Scientist: The target is a mitochondrial glycoprotein family protein from rosids, possibly one domain of it.

Target sequence: MQKSAFQGNILRLIRNEIDYELDHSPPLQPPSSFGPFTIDERPGEQWISLRRRFGEKEEIKIEATMFDKSVPTSKSTRTEPEYILHITFIVNISKVGSNEALEIMCSAWPNTIEISKLCLRKSDKSSPSAYGGPEFEELDDSLQDALYQFLEERGISDDFAVLLHQYMKNKGKCEYVRWMESVKSYVEQK

Starting 90-residue minibinder: RRRRRRRRDGDFGDSERLEEMGDILQELTFDLLRARSEYDDEETQRELEEALNRIRFYFRKLQGGDEDAIDAFREAVDEFRQILEELLRQ

A model of the two together, with the target as the first chain:
């Protein structure tokens, strides 16, 4: 039996896949910021952190996943399936001198954001026993609109969703190539 | 906006049950992101991520009609919650 022939074939296939990704749709060097936010990204992690200050009293921290689900569009057909991708993110807004932070749980679709829930949390530790408030869609319509405006003023708008999607598409390429190189290295070990 | 568009006839109970499992998955995703923001324990964060990935895997099987995945889905959810509870006790 020729185990080395099978191992060599796996290595060839992996190398071809890496070369294809690098030749046809190479990952770009990710930016260190977009919009008013500074990005903290760590290779191998499936999320990023974004930070900014707003005015003199607010610090904003966002945690966002890579793409975490896909949903077929109304244009999707059996012969031409079409999907949109989704990103989960949380916005934490702290004020100087307060031990509480406003937490806004959001979704990013390709060109729009969606608020799911809003909570007030203590900065030292969250307690799961605290009343978490109602679902966002149960709030008065004017309050819902004001909360979207509040985020937009802080740079968290439909344009933010576009930038986040572009970023995560590129991060996905980076992580895929890195993962393949790790598998290749493992198979090469004796 | 999109979360309210699931009114279907026939097997209404199964559709609502699947929607509830999707809501659980979304809630746990927020829990993971919150833990990343608040704690320095990278090992525990990776354990949470691995459990979440198993929840996602089994949720997709349920969406595809593989009802045998329901026990594995529930087990992965319980594991995630247990890891999270231990982290929160630190």

Where does the binder sit?

Colleague: Mostly against the target's beta strands, using its first helix with help from the second. The structures and the effects on binding are all computed rather than measured.

Scientist: Binder Leu88, in helix 3, has no stable target contact. Would Leu88 to Asn make the binder better?

Colleague: Probably not; predicted binding looks unchanged. Asn makes no stable contact either. The starting design remains our template, the best so far, on which each variant is built.

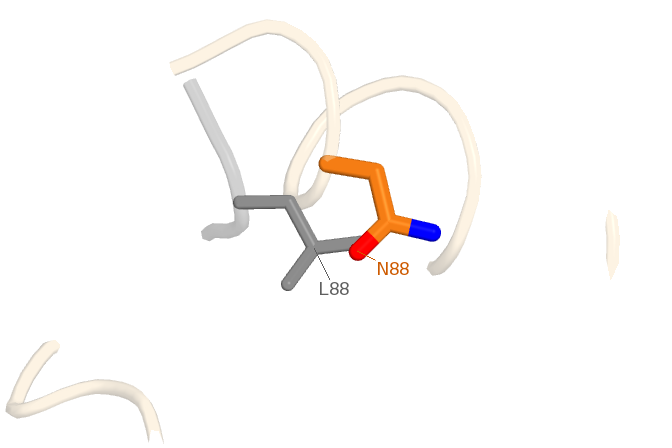
Binder Leu88 to Asn, with the old side chain gray and the new orange; target residues, otherwise blue, are too distant to draw. The close-ups each come from a single predicted structure, whose polar contacts are dashed; a bond that most other predictions lack is treated as absent in the text.

Scientist: In helix 1, Ser37 touches target Glu63 and has a backbone hydrogen bond to Lys61. Good or bad for binding: Ser37 to Met?

Colleague: Good, the predictions say. Met lies against target Lys61, Ile62, Glu63, Ile90 and Asn92. Its long, nonpolar side chain probably covers surface that serine cannot reach. Met37 joins the template.

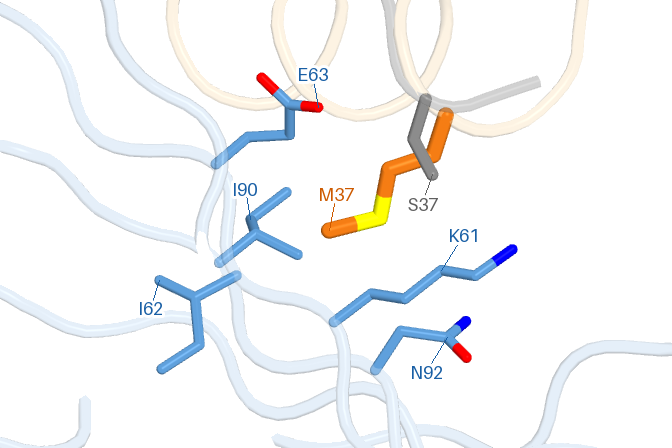
Binder Ser37 to Met, with target Lys61, Ile62, Glu63, Ile90 and Asn92.

Scientist: Gln63, in helix 2, grazes target Ser70. Quick sanity check on Gln63 to Asn: gain, loss, or wash?

Colleague: A predicted wash. The shorter amide has no lasting contact, though binder Arg56 now meets target Asp68. Gln63 stays.

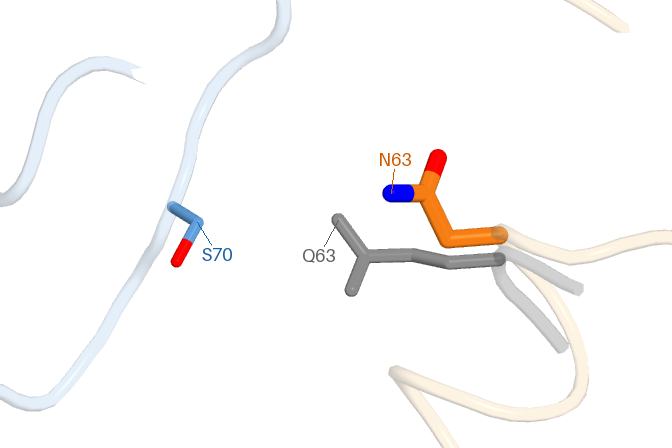
Binder Gln63 to Asn, with target Ser70.

Scientist: Arg36, in helix 1, forms salt bridges with target Glu45 and Glu63, hydrogen-bonds to Ser49 and rests on Trp47. Would Arg36 to Glu help?

Colleague: Probably not; modelled binding looks worse. Glu still touches Trp47, but loses the polar links and puts negative charge beside Glu63, which likely explains the drop. Binder Leu32 also loses target Trp47, and binder Met37 loses Ile90. We keep Arg36.

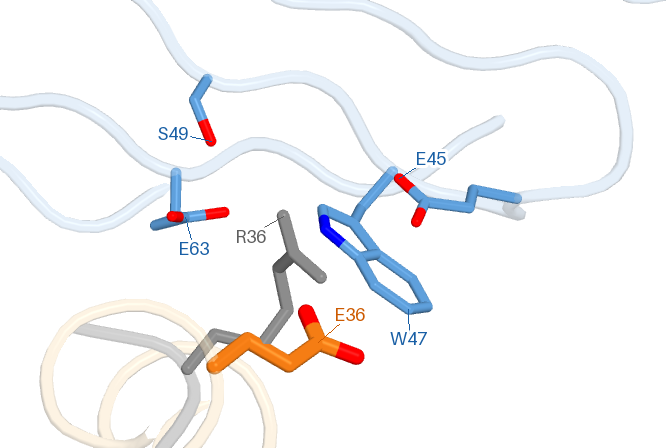
Binder Arg36 to Glu, with target Glu45, Trp47, Ser49 and Glu63.

Scientist: Leu32 in helix 1 and Glu49 in helix 2 both touch target Trp47, and Glu49 hydrogen-bonds to target Gln46. Good or bad: Leu32 to Phe with Glu49 to Ser?

Colleague: Good, as computed, and both enter the template. Each still touches Trp47. The Gln46 bond goes, as do links from binder Gln26 and Met37 to target Ser107 and Ile90, respectively. An aromatic ring may suit the tryptophan better, but either substitution could be responsible.

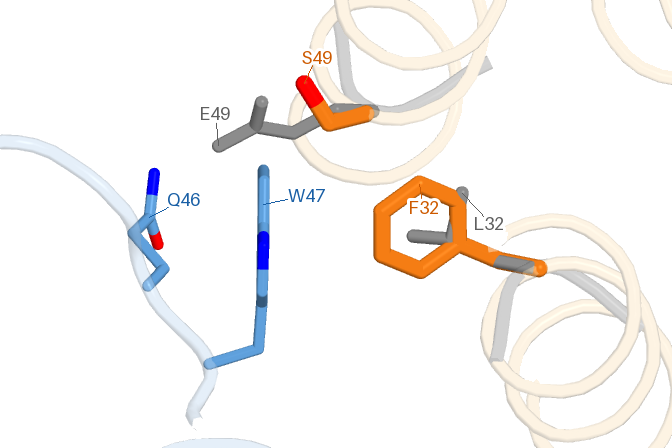
Binder Leu32 to Phe and Glu49 to Ser, with target Gln46 and Trp47.

Scientist: Glu38, in helix 1, pairs with target Arg121 but sits near the like charge of Glu103. Glu38 to Tyr: gain, loss, or wash?

Colleague: A predicted gain, so Tyr38 is kept. It hydrogen-bonds to target Asn92 and Glu103 and lies against Arg121 and Asp124. Binder Met37 regains target Ile90 and binder Phe30 also contacts it, while Arg36 loses its bridge to target Glu45. Relieving repulsion and adding a broad ring plausibly outweigh the lost salt bridges.

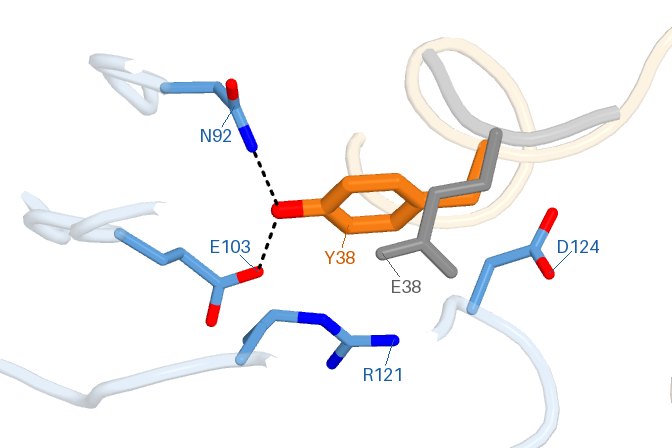
Binder Glu38 to Tyr, with target Asn92, Glu103, Arg121 and Asp124.

Scientist: In helix 1, Thr29 touches target Thr88, while Leu33 nestles among target Glu63, Thr65, Thr88, Phe89 and Ile90. Would Thr29 to Gln with Leu33 to Val improve things?

Colleague: Probably not; the prediction is far worse, and neither is kept. Gln29 hydrogen-bonds to Thr88, but Val33 reaches only Glu63 and Ile90. Shorter valine may leave a gap that new polar contacts here and elsewhere cannot offset, although Gln29 could share the blame.

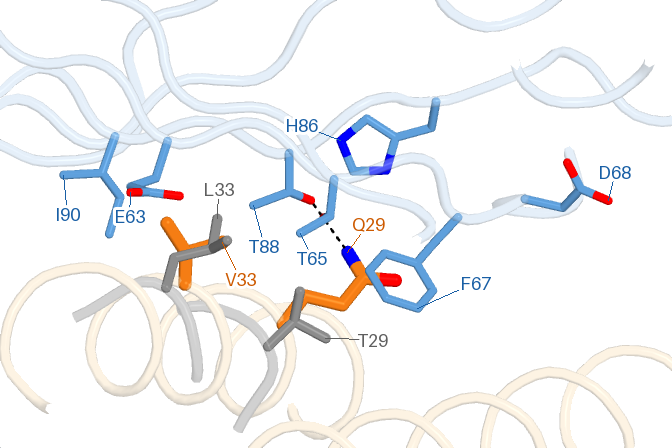
Binder Thr29 to Gln and Leu33 to Val, with target residues including Glu63, Thr65, Thr88 and Ile90.

Scientist: Binder Arg4, in a loop, has no regular target partner, and Asn53 in helix 2 brushes target Gln46. Good or bad: Arg4 to His with Asn53 to Asp?

Colleague: Neither, by prediction, so the template stands. His4 stays free and Asp53 hydrogen-bonds to Gln46, while binder Tyr39 and Gln90 lose contact with target Lys125. These changes may cancel.

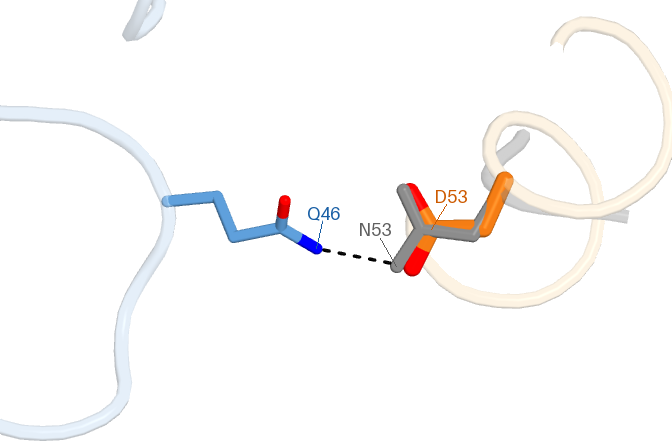
Binder Asn53 to Asp, with target Gln46.

Scientist: Arg1, at the binder's tip, has no firm contact. Quick check on Arg1 to Asn: gain, loss, or wash?

Colleague: A computed wash, and it isn't adopted. Asn1 finds no partner, and binder Gln90 loses its backbone hydrogen bond to target Lys125 at no evident cost.

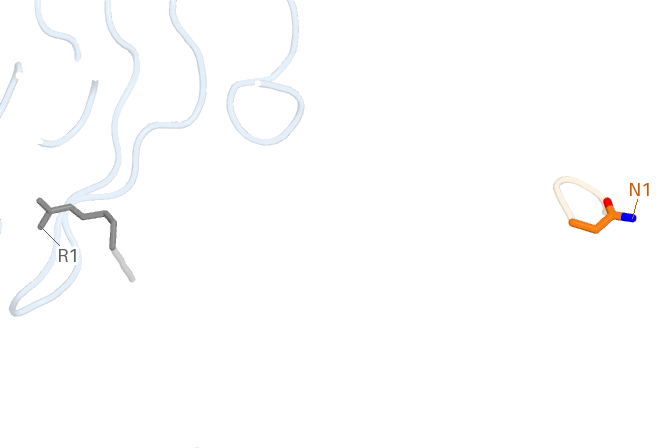
Binder Arg1 to Asn, with the old binder overlaid on the new pose.

Scientist: Phe59, in helix 2, currently makes no consistent target contact. Would Phe59 to Tyr make the binder better?

Colleague: Probably not; expected binding is about the same. The added hydroxyl finds no steady partner on the target, and Phe59 stays.

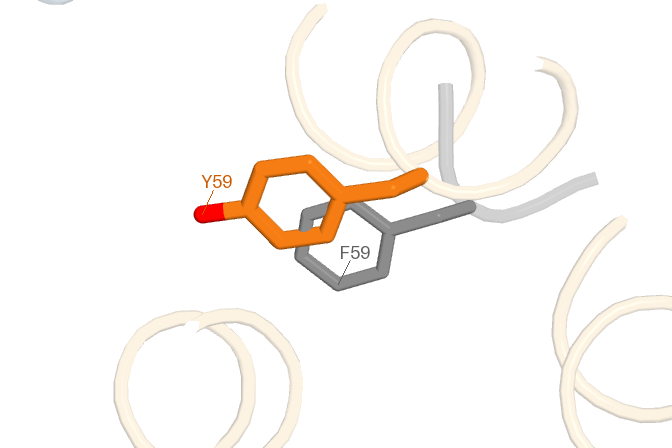
Binder Phe59 to Tyr, with no target residue near enough to draw.

Scientist: Back to the binder's unengaged Arg1, and Asn53 at the edge of target Gln46. Good or bad: Arg1 to Gly with Asn53 to Ser?

Colleague: Neither, in the predictions. Gly1 is unengaged too and Ser53 only skims Gln46, so both positions seem peripheral. The template is unchanged.

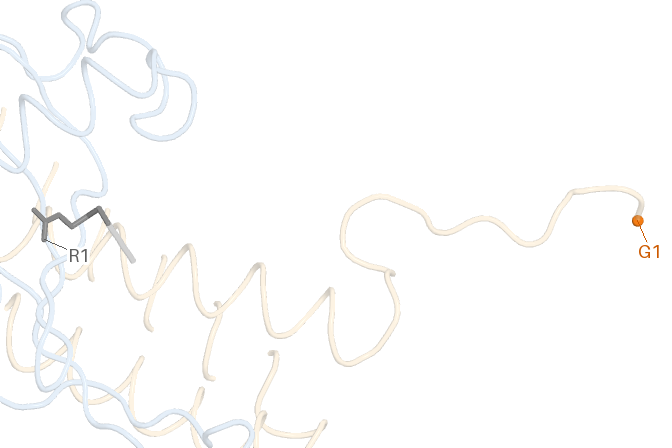
Binder Arg1 to Gly, with the old binder overlaid on the new pose.

Scientist: Binder Gly10 is a loop residue without stable contacts, and Phe32 rests on target Trp47. Arg34, in helix 1, forms a salt bridge with target Glu103, close to positive Arg121. Gly10 to Arg, Phe32 to Leu and Arg34 to Asn: gain, loss, or wash?

Colleague: A predicted loss, so none is kept. Arg10 stays free, Leu32 still meets Trp47, and Asn34 only grazes target Ile90, Glu103, Met105 and Arg121. Losing the ring, the reach to Glu103, or both could explain it.

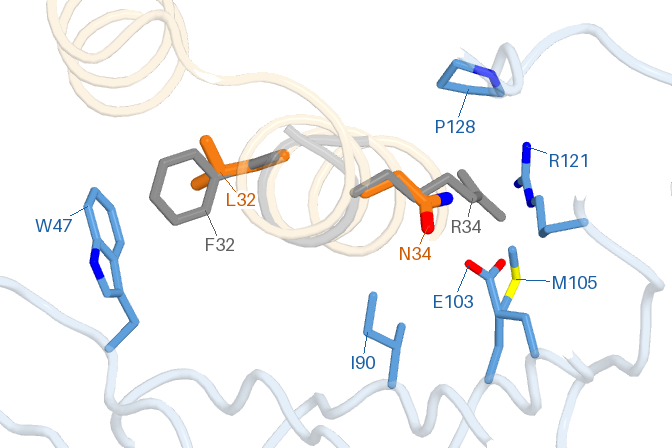
Binder Phe32 to Leu and Arg34 to Asn, with target residues including Trp47, Glu103 and Arg121.

Scientist: The binder's loop residues Arg3 and Arg5 lack steady contacts, while Arg34 has that bridge. Would Arg3 to Leu, Arg5 to Trp and Arg34 to Gln help?

Colleague: Probably not; modelled binding looks unchanged, and the template stays. The loop residues remain free, while Gln34 touches and hydrogen-bonds to target Glu103. Since Gln is longer than Asn, reaching Glu103 may matter more than carrying a charge.

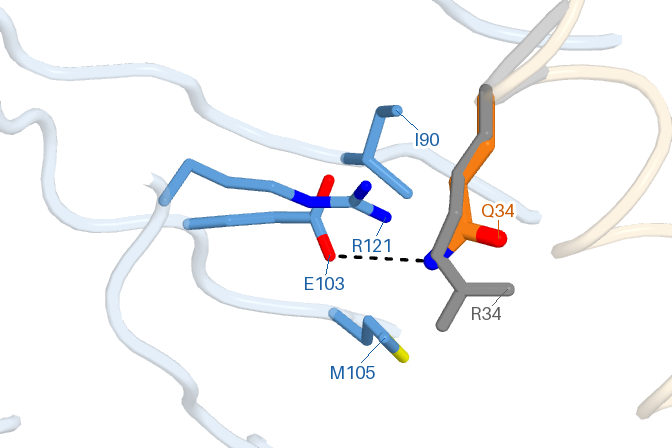
Binder Arg34 to Gln, with target Ile90, Glu103, Met105 and Arg121.

Scientist: In helix 1, Leu18 has no stable contact and Thr29 touches target Thr88. Arg56, in helix 2, leans on target Asp68. Good or bad: Leu18 to Met, Thr29 to Ser and Arg56 to Lys?

Colleague: Good, as modelled, and all three are carried forward. Met18 stays free. Ser29 keeps Thr88 and hydrogen-bonds to Asp68, while Lys56 keeps Asp68 and bonds to the backbone of target Phe67. Binder Asp23 gains a salt bridge with target Lys69, and binder Leu25 settles against Asp68 and Lys69, though contacts with target Ile62 and Lys125 are lost. A closer fit around Asp68 seems the likely benefit, but no single substitution can be credited.

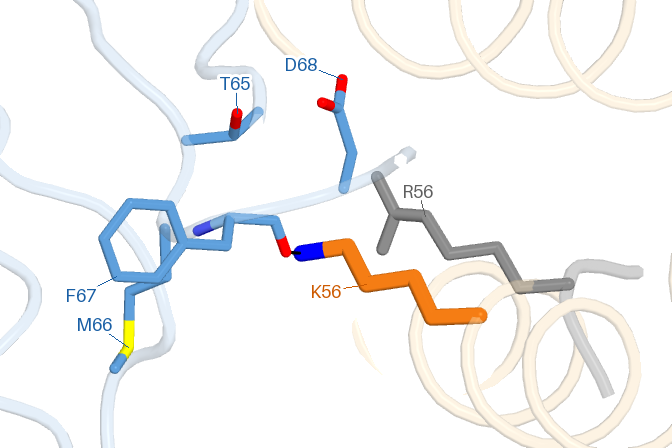
Binder Arg56 to Lys, with target Thr65, Met66, Phe67 and Asp68.

Scientist: Binder Leu33 spans target Glu63 through Thr65 and Thr88 through Ile90. Binder Tyr38 bonds to target Asn92 and Glu103 and touches Arg121. Leu33 to His with Tyr38 to Glu: gain, loss, or wash?

Colleague: A large predicted loss, and neither is kept. The binder cannot be placed reliably, so contacts can't explain it. Glu38 reverses an earlier gain, and polar histidine may fit poorly where leucine sat.

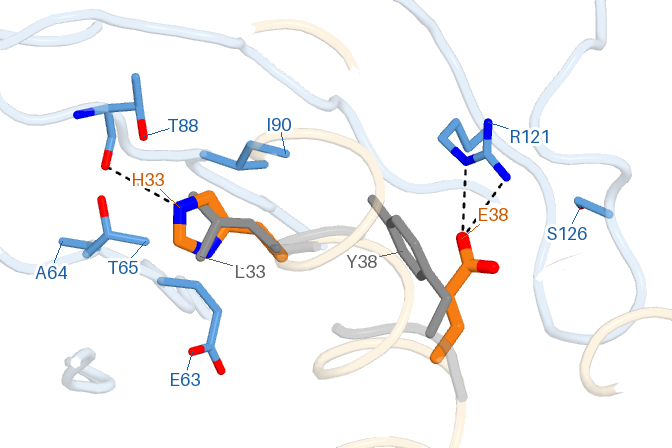
Binder Leu33 to His and Tyr38 to Glu, with target residues including Glu63, Thr88, Ile90 and Arg121.

Scientist: Which design comes out best?

Colleague: The one carrying Met18, Ser29, Phe32, Met37, Tyr38, Ser49 and Lys56. It is predicted to bind far better than the start, with a confidently modelled interface.

Final sequence: RRRRRRRRDGDFGDSERMEEMGDILQELSFDFLRARMYYDDEETQRELSEALNRIKFYFRKLQGGDEDAIDAFREAVDEFRQILEELLRQ

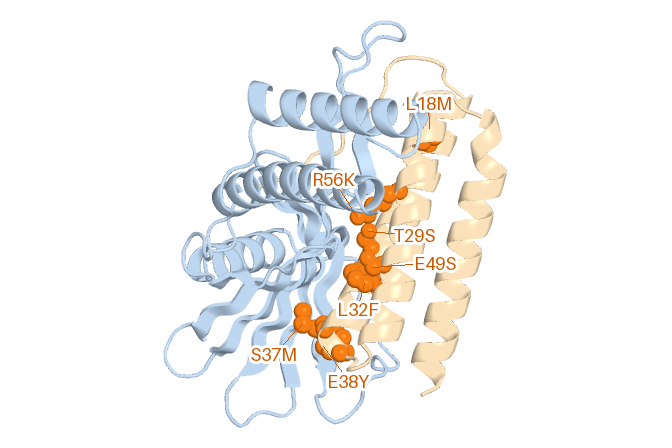
The final complex, with the target pale blue, the binder pale orange and side chains changed from the start as orange spheres.

Scientist: So what does this target want from a binder?

Colleague: The predictions favor a helix laying nonpolar side chains across the strands around target Ile90: binder Phe30, Leu33 and Met37. Beside them, they favor positive Arg36 near target Glu63, the ring and hydroxyl of Tyr38 near target Asn92 and Glu103, and probably a polar residue at 34 long enough to reach Glu103.

Binder Phe32 and Ser49 against target Trp47 are supported only as a pair, and Ser29 and Lys56 around target Asp68 only together with Met18. Substitutions in the binder's first few residues appear to offer little. Avoid negative charge at binder positions 36 and 38, and be wary of making Leu33 smaller or polar: both variants that did so, each with a second substitution, are predicted to bind far worse.